User: I have an antibody Fv against a Kazal domain protein from Flavobacteriales.

Target: MVSCNKPLNCVPTPSSNNGICIDSTLIVDNGVCTEEWNPVCGCNGVTYSNSCHATIFGGVTSYVPGECCD

Starting design: VH: EVQLQQSGAELVKPGASVKLSCKASGYTFPIQVIHWVKQRPGRGLEWIGRIIPEFDIAKYNLKFKSKATLTVDKPSSTAYMQLSSLTSEDSAVYYCARHNTGDNPGMDYWGQGTTLTVSS VL: QAVVTQESALTTSPGETVTLTCRSSTGAITEDTHWNWVQEKPRHLFTGLIGGTGNRIPGVPARFSGSLIGNKAALTITGAQTEDEAIYFCALHDNGVWVFGGGTKLTVL

Here is the predicted structure of the unmutated complex.
């Protein structure tokens, strides 16, 4: 279940019930995010370095704090 | 209930600047997108741009990039649009609209509009 | 920039099914295209009806539905009601920009 390379406090992938996980209209070409490590787990099962990266580069509509479990 | 309350009508002179406000309530403001739209009689609706308040990151229609500046104040749950170097072409009704992200994303709630009149 | 075209006016009667359409000058609207339908009633009362890739916005009456018909985004009102008399705008997301159509005036007689 949990990858041996993942932290013990990883989080389950959140659901996008009744919604679209990826909304490409959120993406900003040439957008700038902080490089702060404050990871989130997206509804697509991808860990992003922070919520800005999840949103404006990933188009992710739902995420929770923490790294995704694998 | 979700509400977007816009600032009152403005009468301004050519060459001035104006700052319009859009106060959100009934939802978690920084997470949802705010669009700004221009309406002139007989000319339909024009999309000006949108801002993601959580990150203070805006995207503009190229037509409006040198005209409009979108900002937010998170503590007051308020989005702003500043219009600069006003001309009679800027006389219009301006709307803010929430873009619901996640569940069925779309421009679901709209403000009541702010009428801007630019007259010499 | 794309031009979004809608019927200028349509007339229907209470209980009838009516379909409004929305076309882009730059090509077909596909299942991956984001588009919206927005209703304008008197005194600048705007309400979103359809969002995403054709999804009914939560809280919108079930008689309103979005779909693709060929290369057009469509709004169907099944069992039109007199309060549905309004102007309906389509908006398409194209290449990072949203473009509104000219609006369709729907009359319910």
């Amino acid at each position: 279940m949990v990858s041996c390379n993942k932290p013990l406090n990883c989080v389950p992938t959140p659901s996008s019930n009744n919604g679209i996980c990826i909304d490409s209209t959120l993406i900003v070409d040439n957008g700038v995010c902080t490089e702060e490590w404050n990871p989130v787990c997206g509804c697509n099962g991808v860990t992003y370095s922070n919520s800005c990266h999840a949103t404006i580069f990933g188009g992710v509509t739902s995420y929770v704090p923490g790294e995704c479990c694998d | 209930e979700v509400q977007l309350q816009q600032s009152g009508a403005e009468l301004v002179k050519p060459g001035a600047s104006v700052k319009l406000s859009c106060k959100a309530s009934g939802y978690t403001f920084p997470i949802q997108v705010i669009h700004w739209v221009k309406q002139r009689p007989g000319r339909g609706l024009e999309w000006i741009g949108r801002i993601i308040p959580e990150f203070d990151i805006a995207k503009y229609n190229l037509k409006f990039k040198s005209k409009a500046t979108l900002t937010v104040d998170k503590p007051s749950s308020t989005a702003y649009m500043q219009l600069s170097s006003l001309t009679s072409e800027d006389s219009a009704v301006y709307y803010c609209a929430r873009h619901n992200t996640g569940d069925n994303p779309g421009m679901d709630y709209w403000g009541q509009g702010t009428t801007l009149t630019v007259s010499s | 920039q794309a031009v979004v075209t809608q019927e200028s006016a349509l007339t229907t009667s209470p209980g009838e099914t009516v379909t409004l359409t929305c076309r882009s000058s730059t090509g077909a609207i596909t299942e991956d295209t984001h588009w919206n339908w927005v209703q304008e009633k008197p005194r600048h009362l705007f309400t979103g009806l359809i969002g995403g890739t054709g999804n009914r916005i939560p809280g919108v009456p079930a008689r309103f539905s979005g779909s693709l018909i060929g290369n057009k985004a469509a709004l169907t009102i099944t069992g039109a009601q007199t309060e549905d008399e309004a102007i309906y705008f389509c908006a398409l997301h194209d290449n990072g920009v949203w473009v509104f159509g000219g609006g369709t005036k729907l009359t319910v007689l």

How does it sit?

Advisor: All the structures and binding outcomes here are predicted from computed models, not measured. Numbering is sequential along each chain.

One focus is a short target helix. Heavy Arg50 hydrogen-bonds to the backbone of its Thr25 and Leu26, and heavy Thr101 rests against Leu26. Light His34, His93 and Trp98 surround Thr25, with His34 also reaching target Asp23. On another target helix, heavy Phe55 covers Ser51, Cys52 and Thr55, while heavy Ile57 meets Ile56. Heavy Glu54 hydrogen-bonds to target Tyr63, on a strand.

User: Is the heavy Gly102Leu mutant predicted to bind more tightly or more loosely?

Advisor: Neither; predicted affinity about matches the start, which remains the working design. In CDR-H3, the glycine only grazes target Gly19, Ile20 and Thr61. With leucine, the backbone hydrogen-bonds to target Asn17, and that of heavy Asp103 to target Asn18, but heavy Arg50 loses its bond to Leu26. These shifts may cancel, and the leucine side chain finds no packing of its own.

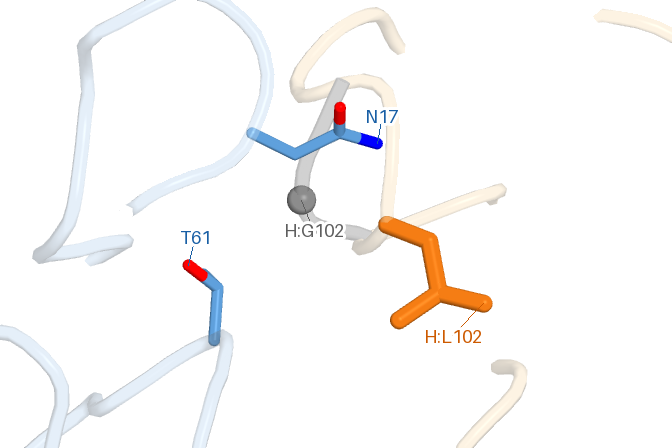
Heavy Gly102Leu near target Asn17 and Thr61, with the old side chain in gray, the new one in orange and target residues in blue. Each close-up shows one of several predicted models, with close polar atoms joined by dashes; the text follows the consensus of the predictions, so the two can differ.

User: Does heavy Glu54Ile lose or gain affinity in the models?

Advisor: It loses predicted affinity and is set aside. The CDR-H2 glutamate hydrogen-bonds to target Tyr63, which isoleucine's hydrocarbon side chain cannot do. That is a plausible cause, though the mutant has no reliable placement on the target to inspect.

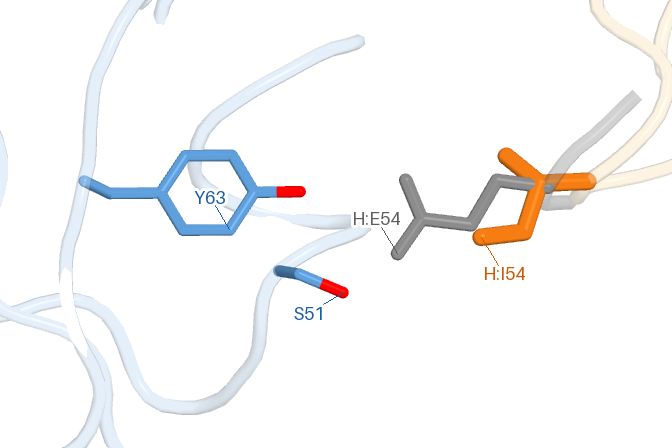
Heavy Glu54Ile with target Ser51 and Tyr63.

User: If we make heavy His99Tyr + heavy Pro105Ala + light Thr53Arg + light His93Phe, should we expect to lose affinity?

Advisor: No, we are predicted to gain it, and this becomes the working design. In CDR-H3, heavy His99 only brushes target Asp23 and Thr25, whereas the longer tyrosine lies against Asp23 and hydrogen-bonds to it. Heavy Ala105, like the proline, hardly reaches Asp23.

Light Arg53, in CDR-L2, turns a glancing contact with target Ile20 into real packing, presumably through its long aliphatic stem. Light Phe93, in CDR-L3, keeps the histidine's contact with Thr25 using a less polar ring. Heavy Phe55 also extends to target Ile56. Since the substitutions arrive together, none can take the credit alone.

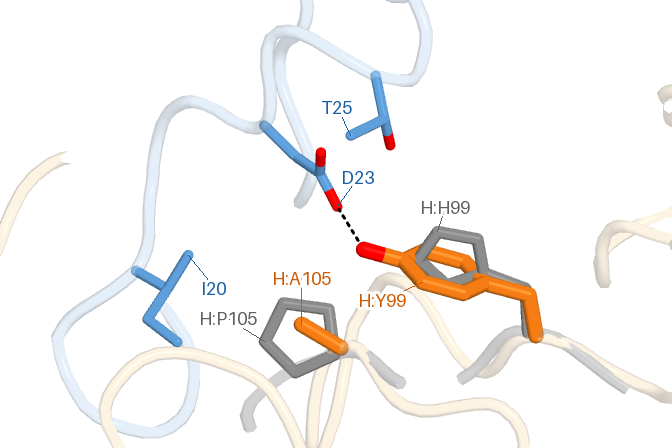
Heavy His99Tyr and heavy Pro105Ala with target Ile20, Asp23 and Thr25.

User: Relative to the working design, is heavy Asp103Gly a tighter or a looser binder?

Advisor: Neither; its computed affinity is about the same, so the aspartate stays. This CDR-H3 residue hydrogen-bonds to target Asn17 through its side chain and to Asn18 through its backbone. Glycine keeps only the backbone bond, suggesting that the side-chain bond is dispensable.

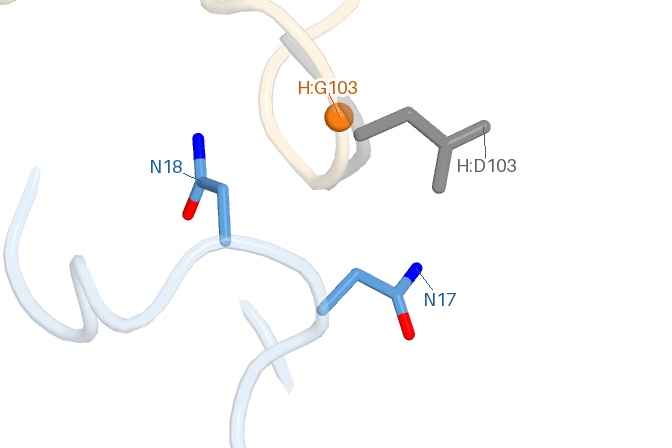
Heavy Asp103Gly beside target Asn17 and Asn18.

User: Does heavy Phe55Tyr + heavy Gly102Asp + light Arg53Ser + light Phe93Thr lose or gain affinity?

Advisor: It loses a great deal of predicted affinity and is dropped. No dependable complex emerges, so I can only reason from the old contacts. Tyrosine adds a hydroxyl to the CDR-H2 ring covering the target's Ser51 to Ile56 helix, and aspartate puts a charge near target Asn17 and Thr61. The smaller light-chain residues probably give up packing against target Ile20 and Thr25. Any of these could contribute.

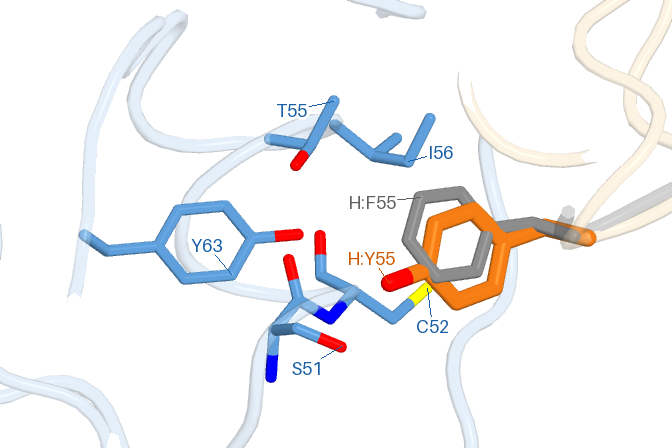
Heavy Phe55Tyr, overlaid on the earlier design's pose, with target Ser51, Cys52, Thr55, Ile56 and Tyr63.

User: If we make heavy Phe55Met, do we lose affinity?

Advisor: Yes, predicted affinity falls, and phenylalanine stays. Methionine still lies against target Ser51, Cys52 and Thr55 but misses Ile56. It is hydrophobic too, so I infer that shape matters: a flat, rigid ring may cover this helix better than a thin, flexible chain.

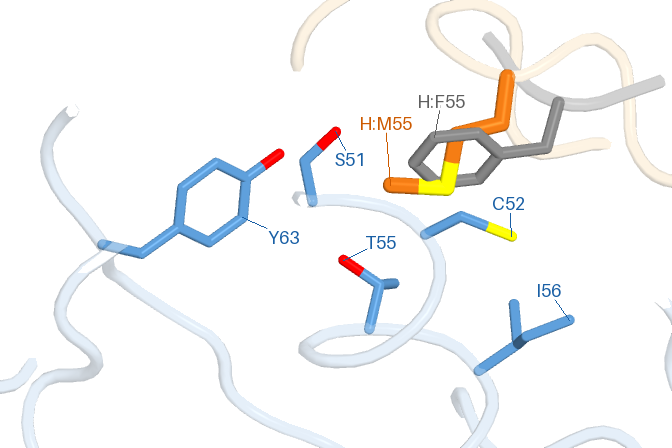
Heavy Phe55Met against target Ser51, Cys52, Thr55, Ile56 and Tyr63.

User: Is heavy Phe55Tyr + heavy Tyr99Lys + heavy Asn104Ser + light Phe93Tyr tighter or looser than the working design?

Advisor: Far looser, by prediction, so it is not kept. Its position on the target is uncertain. Heavy Lys99 could in principle pair with target Asp23, but lacks the ring that rests there. Both new tyrosines bring hydroxyls into packed sites, at the target's Ser51 to Ile56 helix and at Thr25. Heavy Asn104 only skims target Asn18, so it has little contact to lose. The cause cannot be isolated.

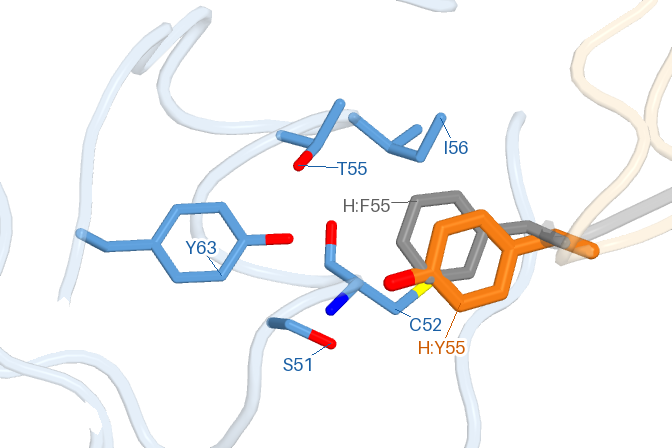
Heavy Phe55Tyr, superimposed on the earlier design's pose, with target Ser51, Cys52, Thr55, Ile56 and Tyr63.

User: Does heavy Phe55Tyr + heavy Tyr99Trp + light Gly52Ile + light Arg53Lys lose or gain affinity?

Advisor: It loses heavily in the prediction, and the working design stands. Again there is no trustworthy binding geometry. Tryptophan replaces the tyrosine bonded to target Asp23 with a bulkier ring. Isoleucine adds a branched side chain where light Gly52 just brushes target Ile20, and lysine alters the neighbor lying against Ile20. Heavy Phe55Tyr is common to these collapses, which makes it suspect, but it never appears alone.

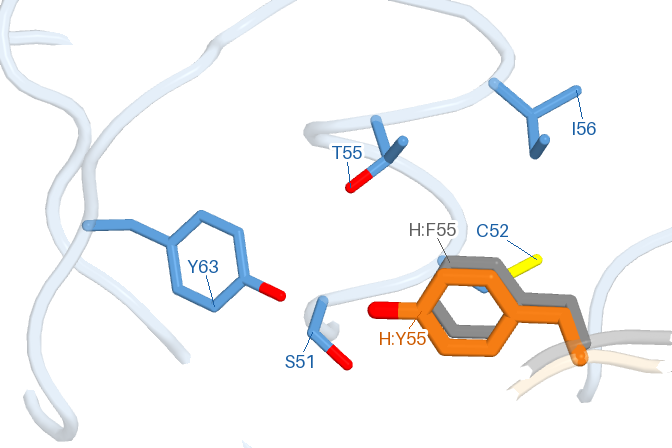
Heavy Phe55Tyr, placed in the earlier design's pose, beside target Ser51, Cys52, Thr55, Ile56 and Tyr63.

User: If we make heavy Arg50Lys + heavy Phe55Arg + heavy Tyr99Ala + heavy Asp103Glu, do we lose affinity?

Advisor: Yes, predicted affinity falls sharply, and the mutant is discarded. It cannot be placed with confidence. Arginine puts a charge where phenylalanine covers an uncharged target patch, and alanine removes the ring and hydroxyl that meet target Asp23. Lysine and glutamate keep their predecessors' charges but change their reach, which may disturb the bonds to target Thr25, Leu26 and Asn17. Their separate effects are unknown.

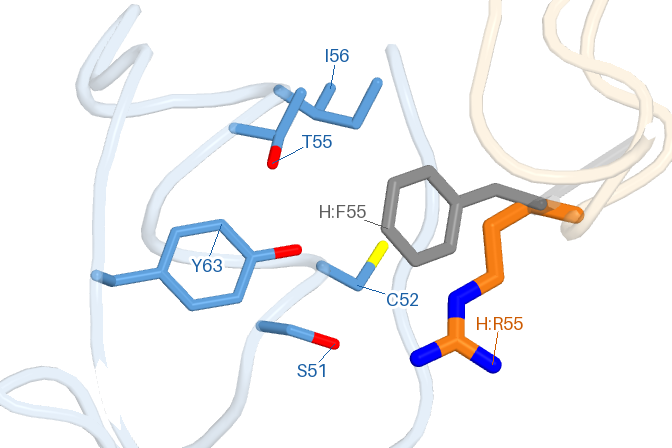
Heavy Phe55Arg, overlaid on the earlier design's pose, with target Ser51, Cys52, Thr55, Ile56 and Tyr63.

User: On the current working design, is heavy Gly102Leu tighter or looser?

Advisor: Neither; modelled affinity is about level, and glycine stays. A faint contact with target Asn17 and Thr61 gives way to a backbone hydrogen bond to Asn17, while heavy Phe55 slips off target Ile56. In both backgrounds, this position seems to accept leucine without benefiting from it.

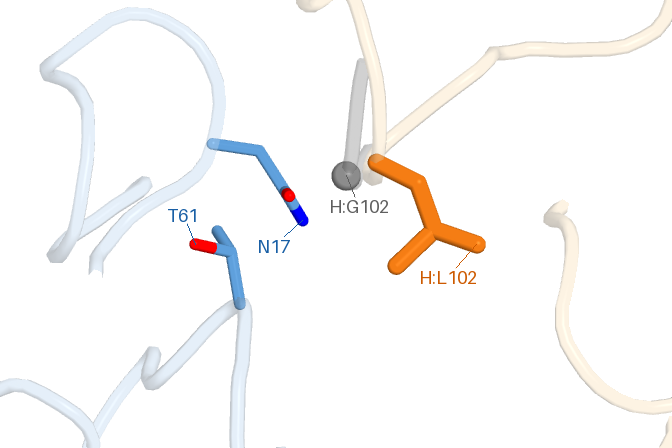
Heavy Gly102Leu near target Asn17 and Thr61.

User: Does heavy Arg50Thr + heavy Lys59Tyr + heavy Asp103Glu + heavy Ala105Ser lose or gain affinity?

Advisor: Neither gain nor loss is predicted, so the working design is unchanged. Threonine gives up the arginine's bonds to the backbone of target Thr25 and Leu26. However, heavy Tyr59, replacing a lysine that only grazes target Ile27, bonds to the Thr25 backbone and leans on Val28. Heavy Ile52 also gains contact with Leu26.

In CDR-H3, Glu103 loses the aspartate's hydrogen bonds and merely skims target Asn18, and Ser105 stays marginal. The new CDR-H2 contacts may offset the losses.

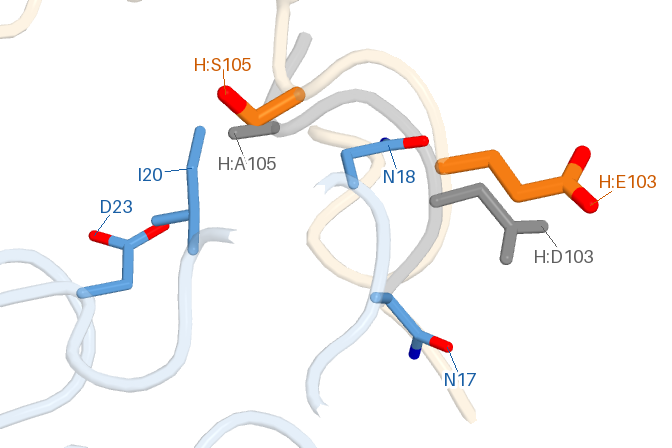
Heavy Asp103Glu and heavy Ala105Ser with target Asn17, Asn18, Ile20 and Asp23.

User: If we make heavy Asp103Ala, do we lose affinity?

Advisor: Yes, predicted affinity drops steeply, and aspartate is retained. The hydrogen bonds to target Asn17 and Asn18 disappear, the binder shifts on the target, and heavy Phe55 loses Ile56.

The missing carboxylate cannot be the whole reason, since glycine is tolerated. Aspartate and glycine may allow a loop shape that alanine disfavors. Yet the glutamate mutant also loses these bonds and holds level, albeit with other substitutions, so the contacts do not fully explain this result.

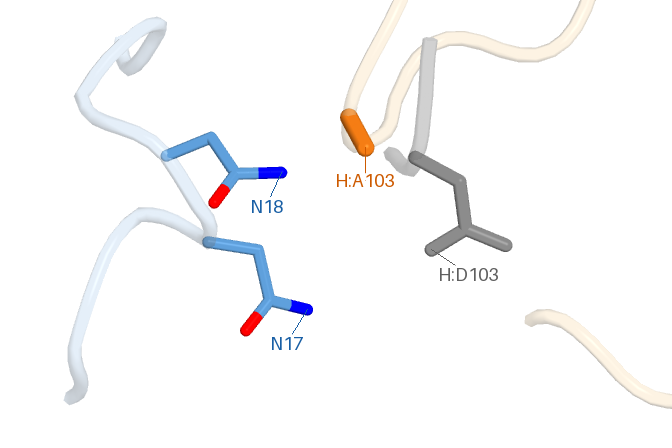
Heavy Asp103Ala beside target Asn17 and Asn18.

User: Is heavy Thr101Ile a tighter or a looser binder than the working design?

Advisor: Tighter in the prediction, and it becomes the working design. This CDR-H3 threonine rests against target Leu26. Isoleucine keeps that contact and also reaches target Thr61. It has the same branching but is longer and wholly nonpolar, which probably suits the leucine and the methyl group of Thr61.

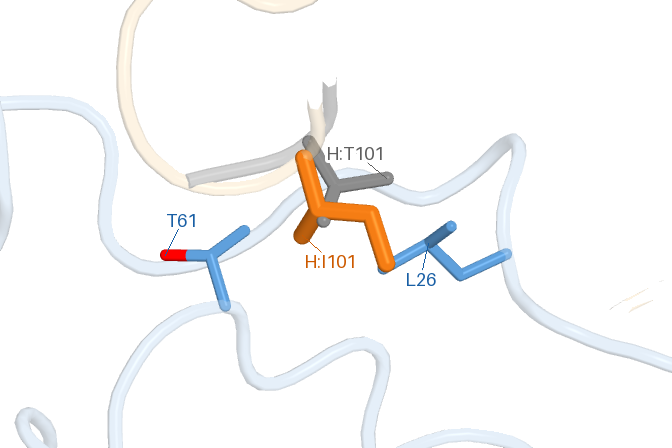
Heavy Thr101Ile with target Leu26 and Thr61.

User: Does heavy Arg50Tyr lose or gain affinity?

Advisor: It gains predicted affinity and is carried forward. Like the arginine, this CDR-H2 tyrosine hydrogen-bonds to the backbone of target Thr25 and Leu26, but its ring also settles against Thr25 and Val28. Those backbone groups need no charged partner, so the added packing plausibly explains the gain. It comes even though heavy Phe55 loses target Ile56, suggesting that contact is not essential.

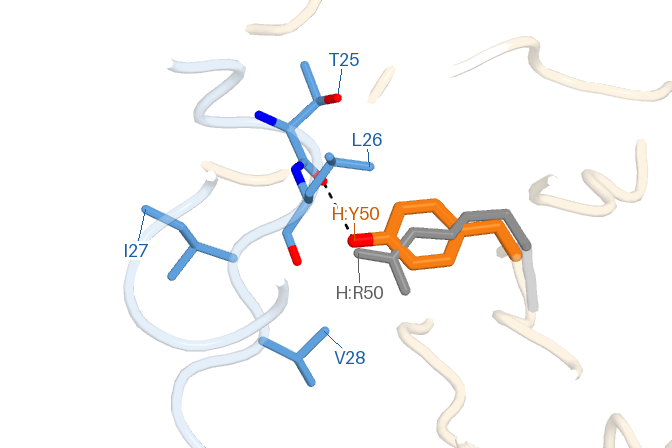
Heavy Arg50Tyr with target Thr25, Leu26, Ile27 and Val28.

User: If we make light Trp98Thr, do we lose affinity?

Advisor: Yes, the predicted loss is large, and tryptophan stays. Its broad CDR-L3 ring presses against target Thr25, while the mutant has no convincing bound arrangement. Threonine is probably too small to fill that space, and may also leave neighboring loops less supported.

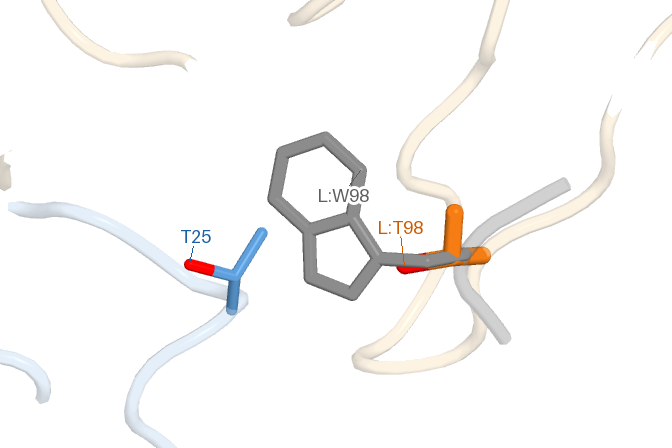
Light Trp98Thr beside target Thr25.

User: Which design is best overall?

Advisor: The one carrying heavy Arg50Tyr + His99Tyr + Thr101Ile + Pro105Ala and light Thr53Arg + His93Phe. It is predicted to bind far better than the start, with a confidently modelled interface.

Final design: VH: EVQLQQSGAELVKPGASVKLSCKASGYTFPIQVIHWVKQRPGRGLEWIGYIIPEFDIAKYNLKFKSKATLTVDKPSSTAYMQLSSLTSEDSAVYYCARYNIGDNAGMDYWGQGTTLTVSS VL: QAVVTQESALTTSPGETVTLTCRSSTGAITEDTHWNWVQEKPRHLFTGLIGGRGNRIPGVPARFSGSLIGNKAALTITGAQTEDEAIYFCALFDNGVWVFGGGTKLTVL

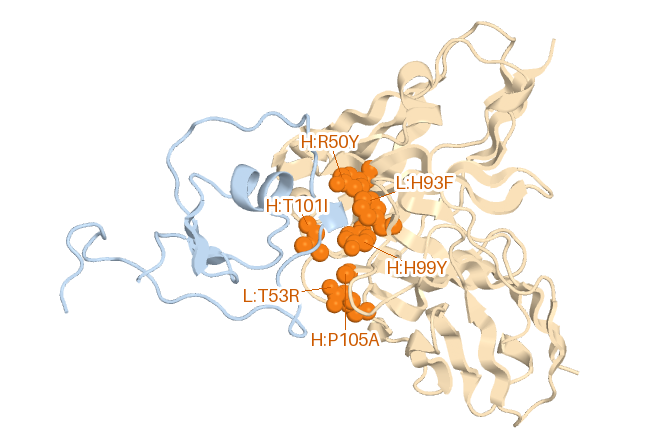
The whole final complex, with the target in pale blue, the binder in pale orange and side chains that differ from the start as orange spheres.

User: What does this target want from a binder?

Advisor: The predictions favor aromatic rings around target Thr25. Light His34, Phe93 and Trp98 enclose it, heavy Tyr50 combines packing with backbone hydrogen bonds, and heavy Tyr99 bonds to both Thr25 and Asp23. They also favor nonpolar heavy Ile101 against target Leu26 and Thr61, and heavy Phe55 on the helix bearing Ser51, Cys52 and Thr55.

Around this core, heavy Ile57 and Lys59 meet target Val28, light Arg53 lies along Ile20, and the backbone of heavy Gly102 and Asp103 bonds to Asn17 and Asn18.

The models argue against threonine at light 98, alanine at heavy 103, isoleucine at heavy 54 and methionine at heavy 55. Tyrosine or arginine at heavy 55 also looks risky, though that evidence comes only from combined substitutions. Overall, the predictions favor adding close packing while preserving the hydrogen bonds to the target's backbone.